The target is an acyl carrier protein from Cytobacillus, a small protein of the kind that carries growing acyl chains between enzymes.

Target sequence: MEEKILEIIRGTLEDNESELNINSNLQELGLDSTNIVEILIECELIFDIDVLDNDLNLDDFNNVEDIINYIETLAT

Starting binder: SRRFLLEKQLEAFRLYQELKRDNPGVSEETLAIMKSGLRFARRQLRDYLKAIKAEEPGEPPPPPVPPMFRFVKFILEFLIEFLKAMIEKYKNQ

Co-folded model of the target and the binder:
Amino acid sequence: MEEKILEIIRGTLEDNESELNINSNLQELGLDSTNIVEILIECELIFDIDVLDNDLNLDDFNNVEDIINYIETLAT
Amino acid sequence: SRRFLLEKQLEAFRLYQELKRDNPGVSEETLAIMKSGLRFARRQLRDYLKAIKAEEPGEPPPPPVPPMFRFVKFILEFLIEFLKAMIEKYKNQ
Repeated sequence: MEEKILEIIRGTLEDNESELNINSNLQELGLDSTNIVEILIECELIFDIDVLDNDLNLDDFNNVEDIINYIETLAT
Repeated sequence: SRRFLLEKQLEAFRLYQELKRDNPGVSEETLAIMKSGLRFARRQLRDYLKAIKAEEPGEPPPPPVPPMFRFVKFILEFLIEFLKAMIEKYKNQ
């Protein structure tokens, strides 16, 4: 699951040279709130989840890990 | 055009959060109705993105925007205006 989420995030990046790992800061990667929404919707498609099943707050996402944790919570 | 719809979806999310956070007098029923509308709009956008992705795995530039784009745009814009109206209604109370 983590590897697939990282692939989704990599596919959203316009710069393939940036290092991407779970500790990466979303702003430093150049990802804005619209990109985060796109990532969440792509995860819905792949993992068959509903990102609105929990109280979604886009301001809570600072690092790649935050996205992964949110998706994993929905999948369990 | 994909980014345009995603920006509209983001705006709808933020307006829903504003309604819920800043208006404690809003009923649970009203919030549930708005969340259902938000979920419906998001599902339309998700289906649209799935459709255009299925057409473009490493292919040339996509064809003209399908009719679903205008439908999803309408739904998102309507939801946004409705959420704005609800926020203004509760601010006046």

The target's site combines acidic residues, including Asp32, Glu38, Glu42, Glu44, Asp50, Asp53 and Asp59, with hydrophobic ones, including Val37, Ile41, Leu45, Leu52, Leu56 and Leu58. A 93-residue minibinder meets it with helices 1 and 2. All structures and binding effects here are computed, not measured. Each candidate alters the baseline, the best design so far.

## Candidate 1

The binder's Arg39 pairs with target Asp50 and Asp53, while its Leu45 and Arg46 rest on target Ile41, with Arg46 also bridging to Glu44. Do Arg39 to His, Leu45 to Ala and Arg46 to Tyr make a weaker or stronger partner?

Weaker, the prediction suggests, and no reliable pose emerges. Removing two positive charges and shrinking a hydrophobic side chain probably suits this acidic, partly oily surface poorly.

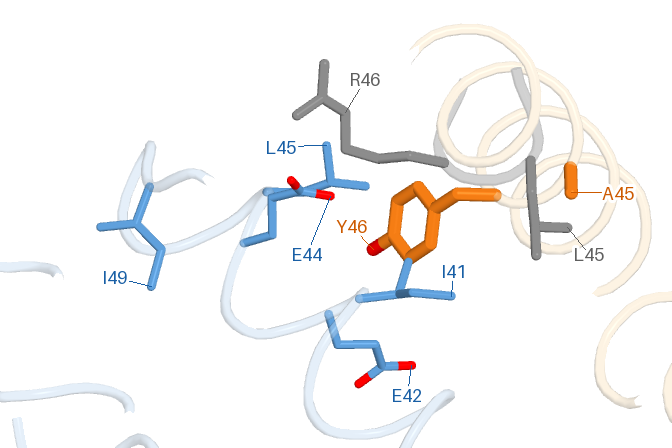
Arg46 to Tyr and Leu45 to Ala near target Ile41, Glu44 and Leu45, with old side chains gray, new ones orange and target residues blue. Dashes in these pictures mark polar contacts in a single prediction; the discussion ignores those that don't recur across predictions.

## Candidate 2

Binder Leu10 touches target Ser33 and Val37, Gln17 hydrogen-bonds to the target's Leu56 backbone, and Leu49 meets its Ile41. How do Leu10 to Ala, Gln17 to Asn and Leu49 to Met rate for binding?

Beneficial, by prediction, and they become the baseline. Ala10 keeps the Ser33 contact, Asn17 keeps the hydrogen bond and adds target Asn57, and Met49 reaches both Ile41 and Glu42. Binder Leu6 gains Val37, so the smaller alanine may let helix 1 settle differently.

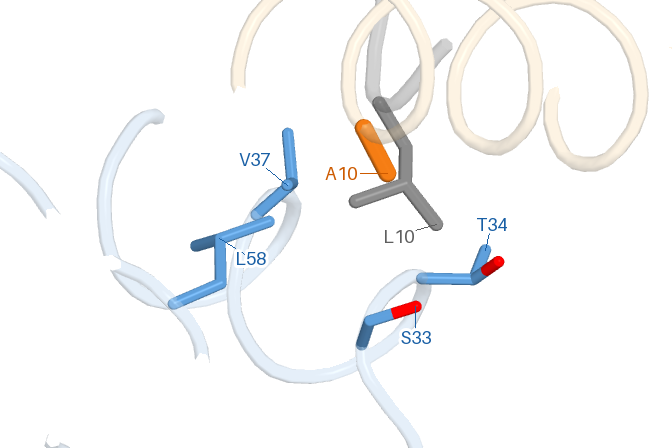
Leu10 to Ala beside target Ser33 and Val37.

## Candidate 3

The binder's Arg3, Arg14 and Lys53 form salt bridges with target Asp32, Asp59 and Glu42 respectively, and its Met49 covers Ile41 and Glu42. Do Arg3 to Ile, Arg14 to Gln, Met49 to Gly and Lys53 to Glu weaken or strengthen binding?

They weaken predicted binding sharply, leaving no dependable pose. Likely contributors are the lost positive charges, an acid introduced near target Glu42, and glycine, which offers no packing and tends to destabilize helices.

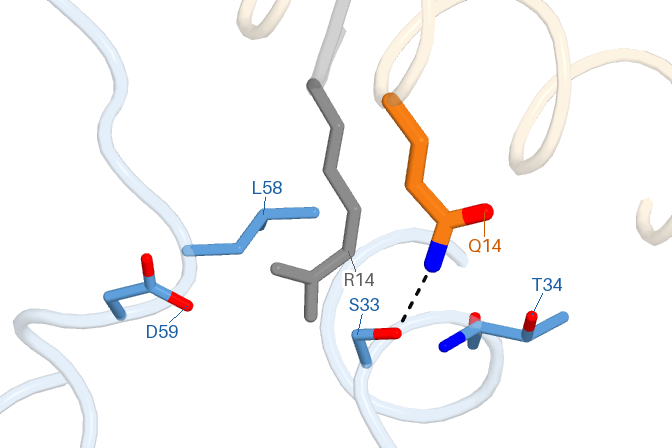
Arg14 to Gln near target Ser33 and Asp59.

## Candidate 4

Binder Phe13 lies against target Val37, Leu52, Leu56 and Leu58, Arg46 spans the target's Ile41, Glu44 and Leu45, and Lys89 in helix 3 has no steady contact. Do Phe13 to Ile, Arg46 to Lys and Lys89 to Tyr improve binding?

Yes, a predicted improvement, and all are carried forward. Ile13 touches only Leu56 and Leu58, Lys46 preserves arginine's contacts, and Tyr89 makes none. Binder Arg42 gains target Leu52, although Ala10 and Asn17 lose some packing. A less bulky residue at 13 may let the helices fit better.

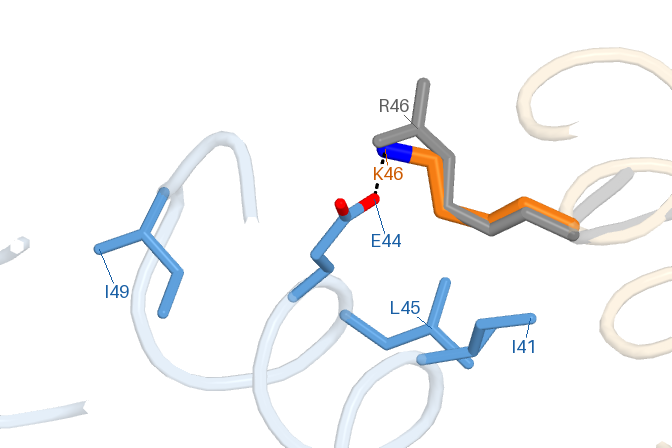
Arg46 to Lys beside target Ile41, Glu44 and Leu45.

## Candidate 5

Binder Ala10 only grazes the target, Arg14 engages its Ser33 and Asp59, and Arg39 holds its Asp50, Asp53 and Leu52 backbone. Is the variant with Ala10 to Ile, Arg14 to Gln and Arg39 to Phe a weaker or stronger partner?

Weaker, as modelled. Ile10 packs more widely, but Gln14 loses steady contact and Phe39 merely leans on target Glu44 and Asp50. An aromatic ring cannot replace arginine's salt bridges and hydrogen bond, which plausibly outweighs the added packing.

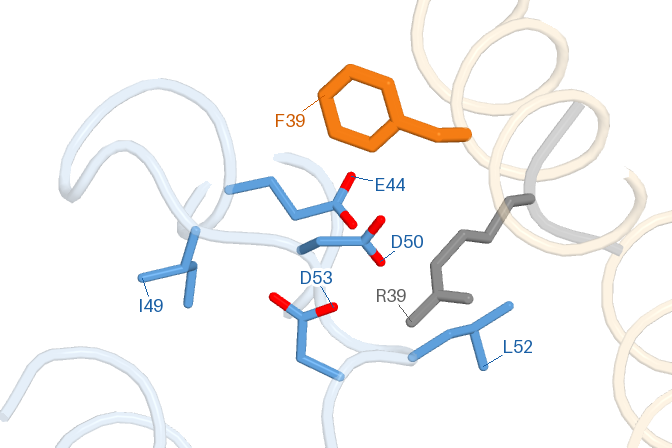
Arg39 to Phe near target Asp50, Leu52 and Asp53.

## Candidate 6

Binder Arg3 pairs with target Asp32, Leu6 covers the target's Val37 and Glu38, and Lys53 pairs with its Glu42. How do Arg3 to Leu, Leu6 to Glu and Lys53 to Arg rate?

Very harmful, the prediction says. Leu3 and Arg53 find no steady partner, and Glu6 sits near target Glu42, like charge against like. Binder Arg2 and Arg14 also lose their salt bridges, suggesting that repulsion and lost anchoring displace helix 1.

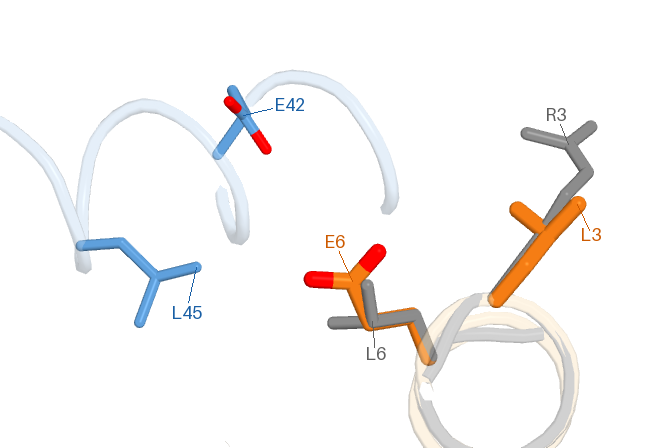
Leu6 to Glu and Arg3 to Leu with target Glu42 and Leu45, the old binder laid onto the new pose.

## Candidate 7

The binder's Arg14, Lys46 and Lys53 bridge to target Asp59, Glu44 and Glu42 respectively. Do Arg14 to Lys, Lys46 to Leu and Lys53 to Tyr weaken or strengthen binding?

They are predicted to weaken it. All three bridges disappear: Lys14 touches target Ser33 and Leu58, Leu46 misses Ile41, and Tyr53 just brushes Glu42. Lysine probably suits position 46 because its carbon chain packs while its tip pairs with an acid.

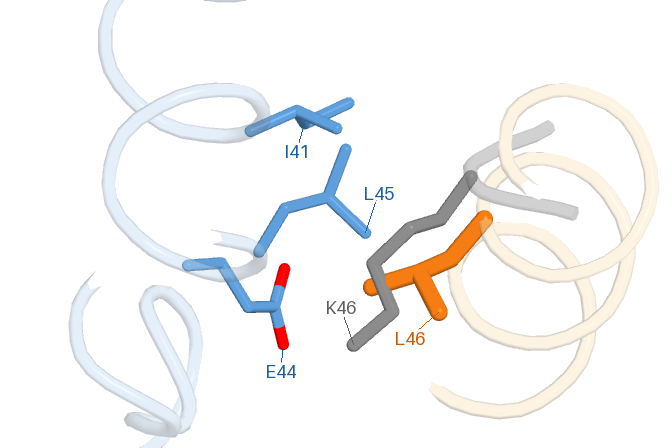
Lys46 to Leu beside target Ile41, Glu44 and Leu45.

## Candidate 8

Binder Arg2 forms a salt bridge with target Glu38, and Gln9 rests on target Val37. Do Arg2 to Gln and Gln9 to Asn represent an improvement?

No, a predicted regression. Gln2 hydrogen-bonds to Glu38 and Asn9 still meets Val37, so both partners remain. However, a neutral hydrogen bond may be worth less than a charge pair here, and asparagine favors helices less than glutamine does.

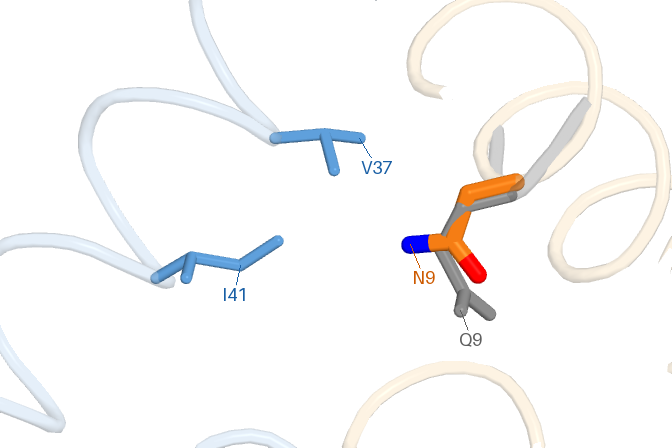
Gln9 to Asn near target Val37 and Ile41.

## Candidate 9

Binder Arg3 pairs with target Asp32, Leu38 and Arg39 flank target Leu52, and the binder's Leu45 meets target Ile41. Do Arg3 to Gln, Leu38 to Arg, Arg39 to Trp and Leu45 to Lys make a weaker or stronger partner?

Much weaker in the prediction, with no trustworthy pose. Placement seems to matter more than total charge: positive groups leave acidic partners and appear opposite hydrophobic ones.

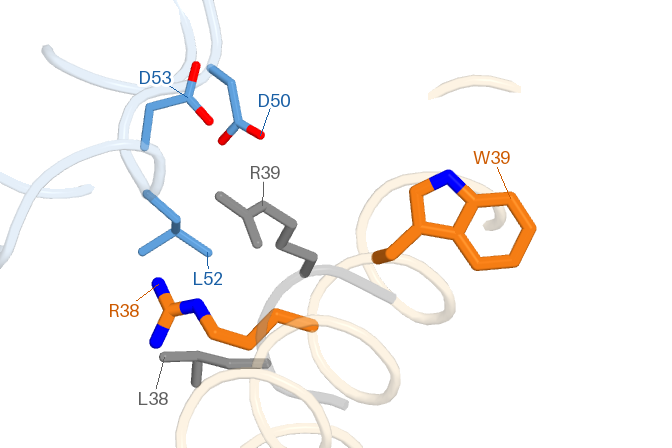
Leu38 to Arg and Arg39 to Trp near target Asp50, Leu52 and Asp53, the variant laid onto the earlier design's pose.

## Candidate 10

Binder Arg14 engages target Ser33 and Asp59, Asp47 has no steady contact, and Met49 spans target Ile41 and Glu42. How do Arg14 to Glu, Asp47 to Glu and Met49 to Phe rate?

Harmful, by prediction. Glu14 keeps the Ser33 hydrogen bond and touches target Leu58 but loses the salt bridge, while Glu47 stays uninvolved. Phe49 meets only Ile41, which binder Lys46 now misses. The rigid ring may fit less well than flexible methionine.

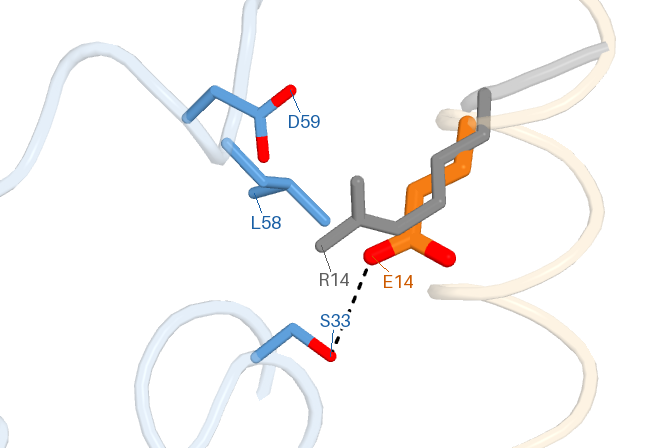
Arg14 to Glu near target Ser33, Leu58 and Asp59.

## Candidate 11

On helix 2, binder Lys46 and Lys53 pair with target Glu44 and Glu42. Do Lys46 to Met and Lys53 to Ile weaken or strengthen binding?

They weaken it, as computed. Met46 retains packing against the target's Ile41 and Leu45 but loses Glu44, and Ile53 has no steady contact. Since methionine roughly matches lysine's shape, the missing charges are the likeliest cause.

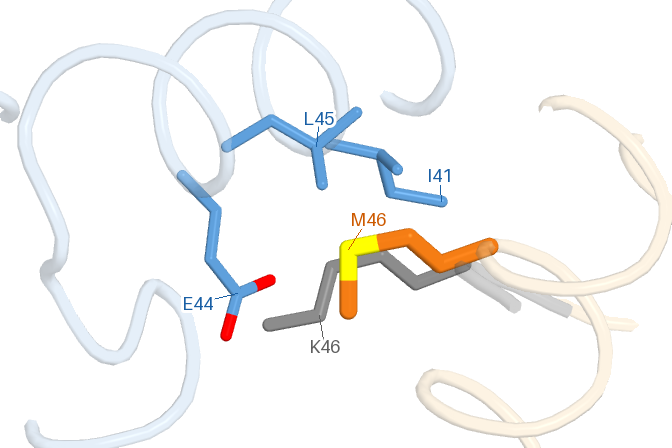
Lys46 to Met beside target Ile41, Glu44 and Leu45.

## Candidate 12

Binder Leu6 covers target Val37 and Glu38, Arg42 bridges to the target's Glu44 and Asp50, and Lys53 to its Glu42. Do Leu6 to Val, Arg42 to Val and Lys53 to Met improve binding?

No, the prediction is a regression. Val6 adds target Thr34, but Val42 keeps only a contact with Leu52 and Met53 scarcely reaches the target's Leu45. The extra packing apparently cannot repay the lost salt bridges.

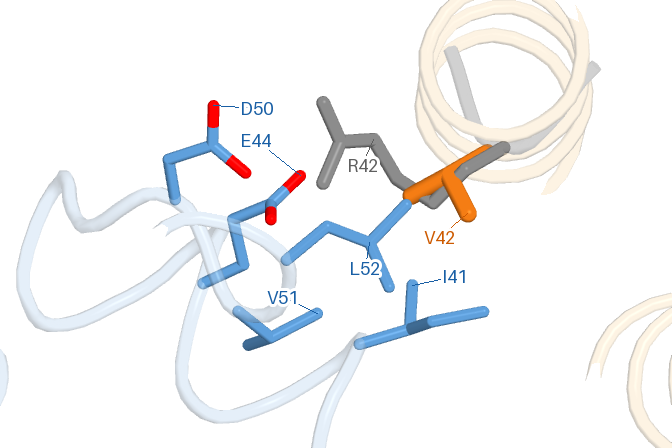
Arg42 to Val near target Glu44, Asp50 and Leu52.

## Candidate 13

Binder Leu6 meets target Val37 and Glu38, Glu7 touches target Thr34, and Lys35 hydrogen-bonds to the target's Leu52 backbone. Do Leu6 to Met, Glu7 to Asp and Lys35 to Glu make a weaker or stronger partner?

Far weaker, as modelled. Met6 trades Val37 for Ile41 and Asp7 adds a hydrogen bond to Thr34, but Glu35 nearly loses Leu52. Glutamate cannot donate lysine's hydrogen bond and brings negative charge toward an acidic loop, a plausible source of the drop.

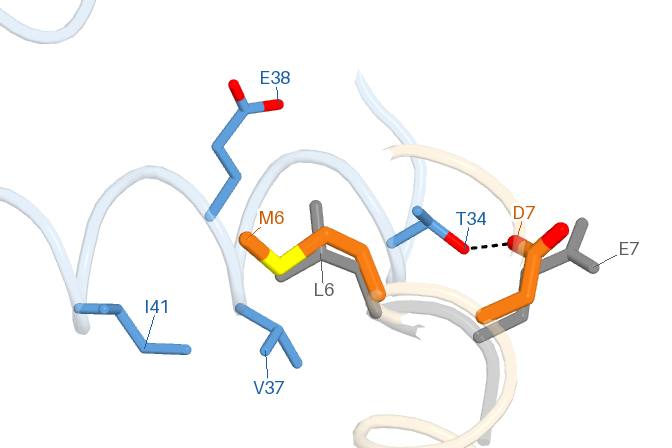
Leu6 to Met and Glu7 to Asp near target Thr34, Val37, Glu38 and Ile41.

## Candidate 14

Neither binder Tyr16, in helix 1, nor Asn23, in the following loop, steadily touches the target. How do Tyr16 to Phe and Asn23 to Tyr rate?

Beneficial, the prediction says, and both join the baseline. The new residues also stay off the target, although binder Arg42 gains target Ile41. The contacts do little to explain this result, which may reflect packing within the binder.

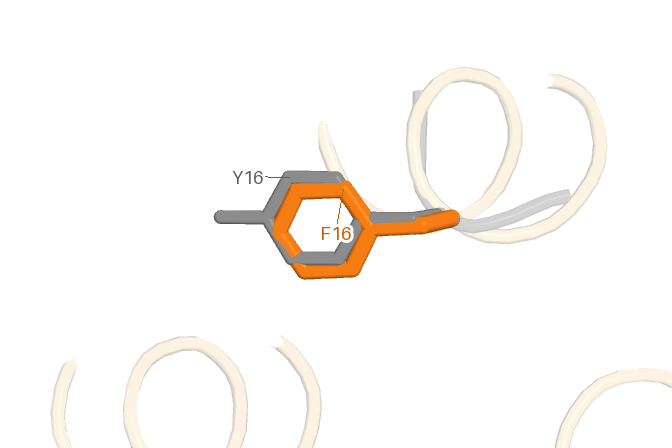
Tyr16 to Phe, with no target residue close enough to draw.

## Candidate 15

The binder's Arg2 pairs with target Glu38, Arg14 with Asp59, and Arg39 with Asp50 and Asp53. Do Arg2 to Ala, Arg14 to Gln and Arg39 to Gln weaken or strengthen binding?

Predicted binding weakens. Ala2 loses contact, Gln14 only skims the surface, and Gln39 keeps just its packing on target Leu52. Polarity without charge seems insufficient opposite this loop's aspartates, though the three losses cannot be separated.

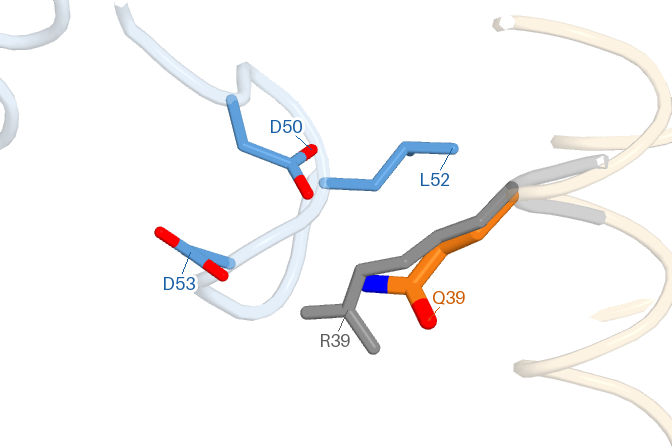
Arg39 to Gln near target Asp50, Leu52 and Asp53.

## Candidate 16

Binder Leu6 lies on target Val37 and Glu38, and Asn17 hydrogen-bonds to the target's Leu56 backbone. Do Leu6 to Thr and Asn17 to Ser bring an improvement?

No, a computed regression. Thr6 keeps both contacts and adds target Thr34, Ser17 keeps the hydrogen bond, and binder Arg42 loses target Ile41. These small changes leave the cause unclear, though threonine may shield Val37 less effectively.

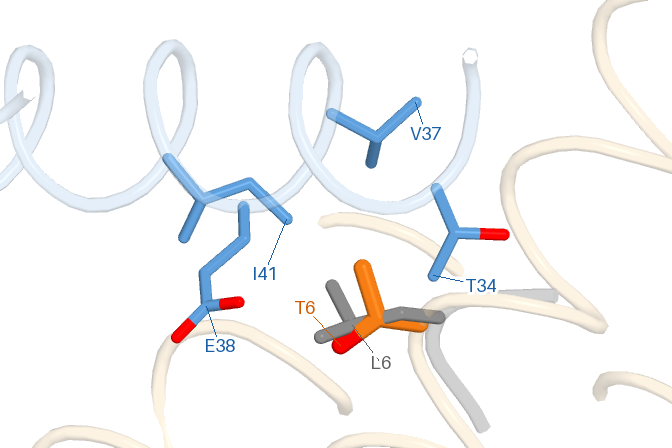
Leu6 to Thr near target Thr34, Val37 and Glu38.

## Candidate 17

Binder Ile13 meets target Leu56 and Leu58, Leu38 meets target Leu52, and Lys46 pairs with target Glu44. Do Ile13 to Phe, Leu38 to Phe and Lys46 to His make a weaker or stronger partner?

Much weaker, by prediction. Phe13 spreads across more hydrophobic residues and Phe38 keeps Leu52, but His46 loses the salt bridge. Binder Asn17 and Arg39 also lose their hydrogen bonds to the target's backbone, suggesting that the two rings crowd its loop.

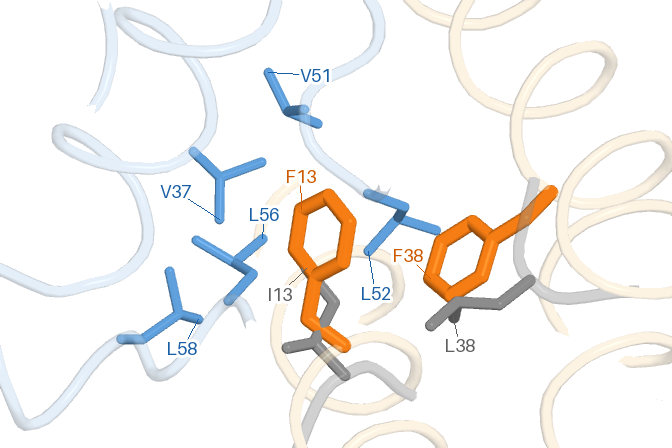
Ile13 to Phe and Leu38 to Phe near target Val37, Leu52, Leu56 and Leu58.

## Candidate 18

Binder Gln9 rests on target Val37, Arg14 engages target Ser33 and Asp59, and Arg43 and Pro67 have no steady contacts. How do Gln9 to Met, Arg14 to Glu, Arg43 to Asp and Pro67 to Ser rate?

Beneficial, as predicted, and all are kept. Met9 offers Val37 a more hydrophobic partner, which may help, while Asp43 and Ser67 stay off the target. Glu14 sits near the like-charged Asp59, so contacts do not fully explain the gain. That substitution also appeared in the less favored candidate 10, so it may simply be tolerated.

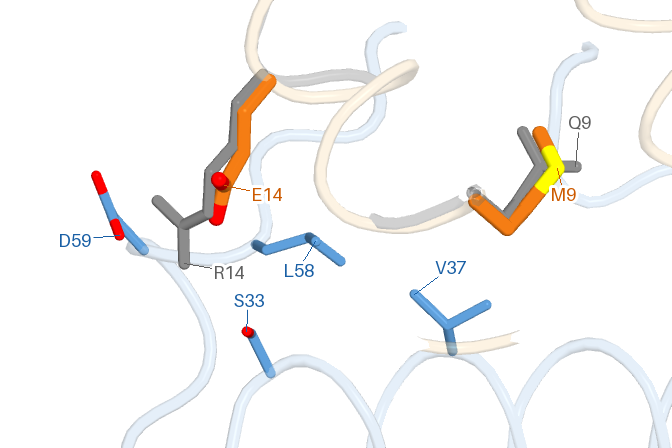
Arg14 to Glu and Gln9 to Met near target Ser33, Val37 and Asp59.

## Candidate 19

Binder Arg3 and Lys20 pair with target Asp32 and Asp55, Ala10 hardly reaches the target, and Lys35 holds its Leu52 backbone. Do Arg3 to Ala, Ala10 to Lys, Lys20 to Pro and Lys35 to Tyr weaken or strengthen binding?

They greatly weaken predicted binding. Lys10 packs widely and Tyr35 keeps the hydrogen bond, but both salt bridges vanish, and binder Arg39 loses its bonds to target Asp53 and Leu52. Proline may also distort helix 1.

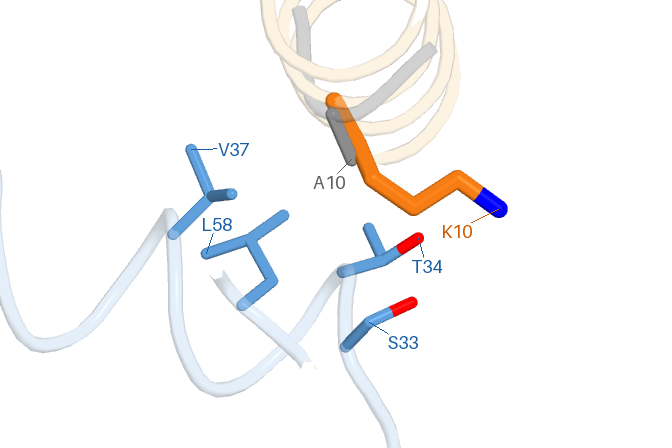
Ala10 to Lys near target Ser33, Thr34, Val37 and Leu58.

## What the target wants

The best design is candidate 18, which includes the substitutions of candidates 2, 4 and 14. It has a confidently modelled interface and is predicted to bind far better than the start.

Final binder: SRRFLLEKMAEAIELFNELKRDYPGVSEETLAIMKSGLRFARDQLKDYMKAIKAEEPGEPPPPPVPSMFRFVKFILEFLIEFLKAMIEYYKNQ

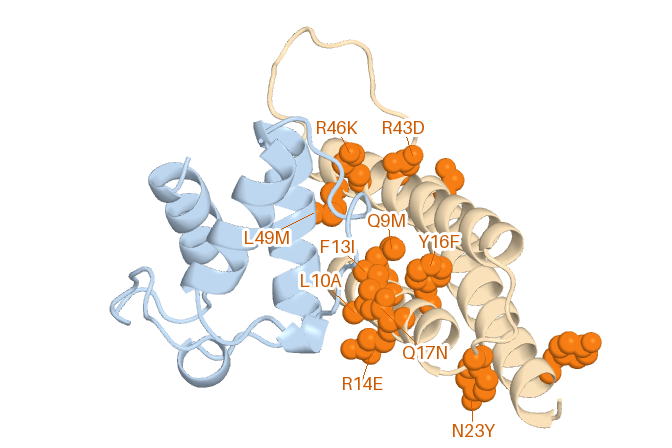
The final complex, with the target pale blue, the binder pale orange and side chains that differ from the start as orange spheres.

Because substitutions always came in groups, individual preferences remain inferences. The predictions favor long, positive binder side chains facing the target's acids: Arg2 at Glu38, Arg3 at Asp32, Lys20 at Asp55, Arg39 at Asp50 and Asp53, Arg42 and Lys46 at Glu44, and Lys53 at Glu42. Every candidate replacing Arg3, Arg39 or Lys53 fares worse, whereas the bridge from position 14 appears dispensable. Binder Asn17, Lys35 and Arg39 supply hydrogen bonds to the backbone of the target's loop.

Between these anchors, the predictions favor moderately sized hydrophobic residues: binder Leu6 and Met9 on target Val37, Ile13 on Leu56 and Leu58, Leu38 on Leu52, and Leu45 and Met49 on Ile41, with a small alanine at 10. They disfavor acids at binder positions 6, 35 and 53, aromatic rings at 13, 38, 39, 46 and 49, and trading the anchoring salt bridges for extra packing.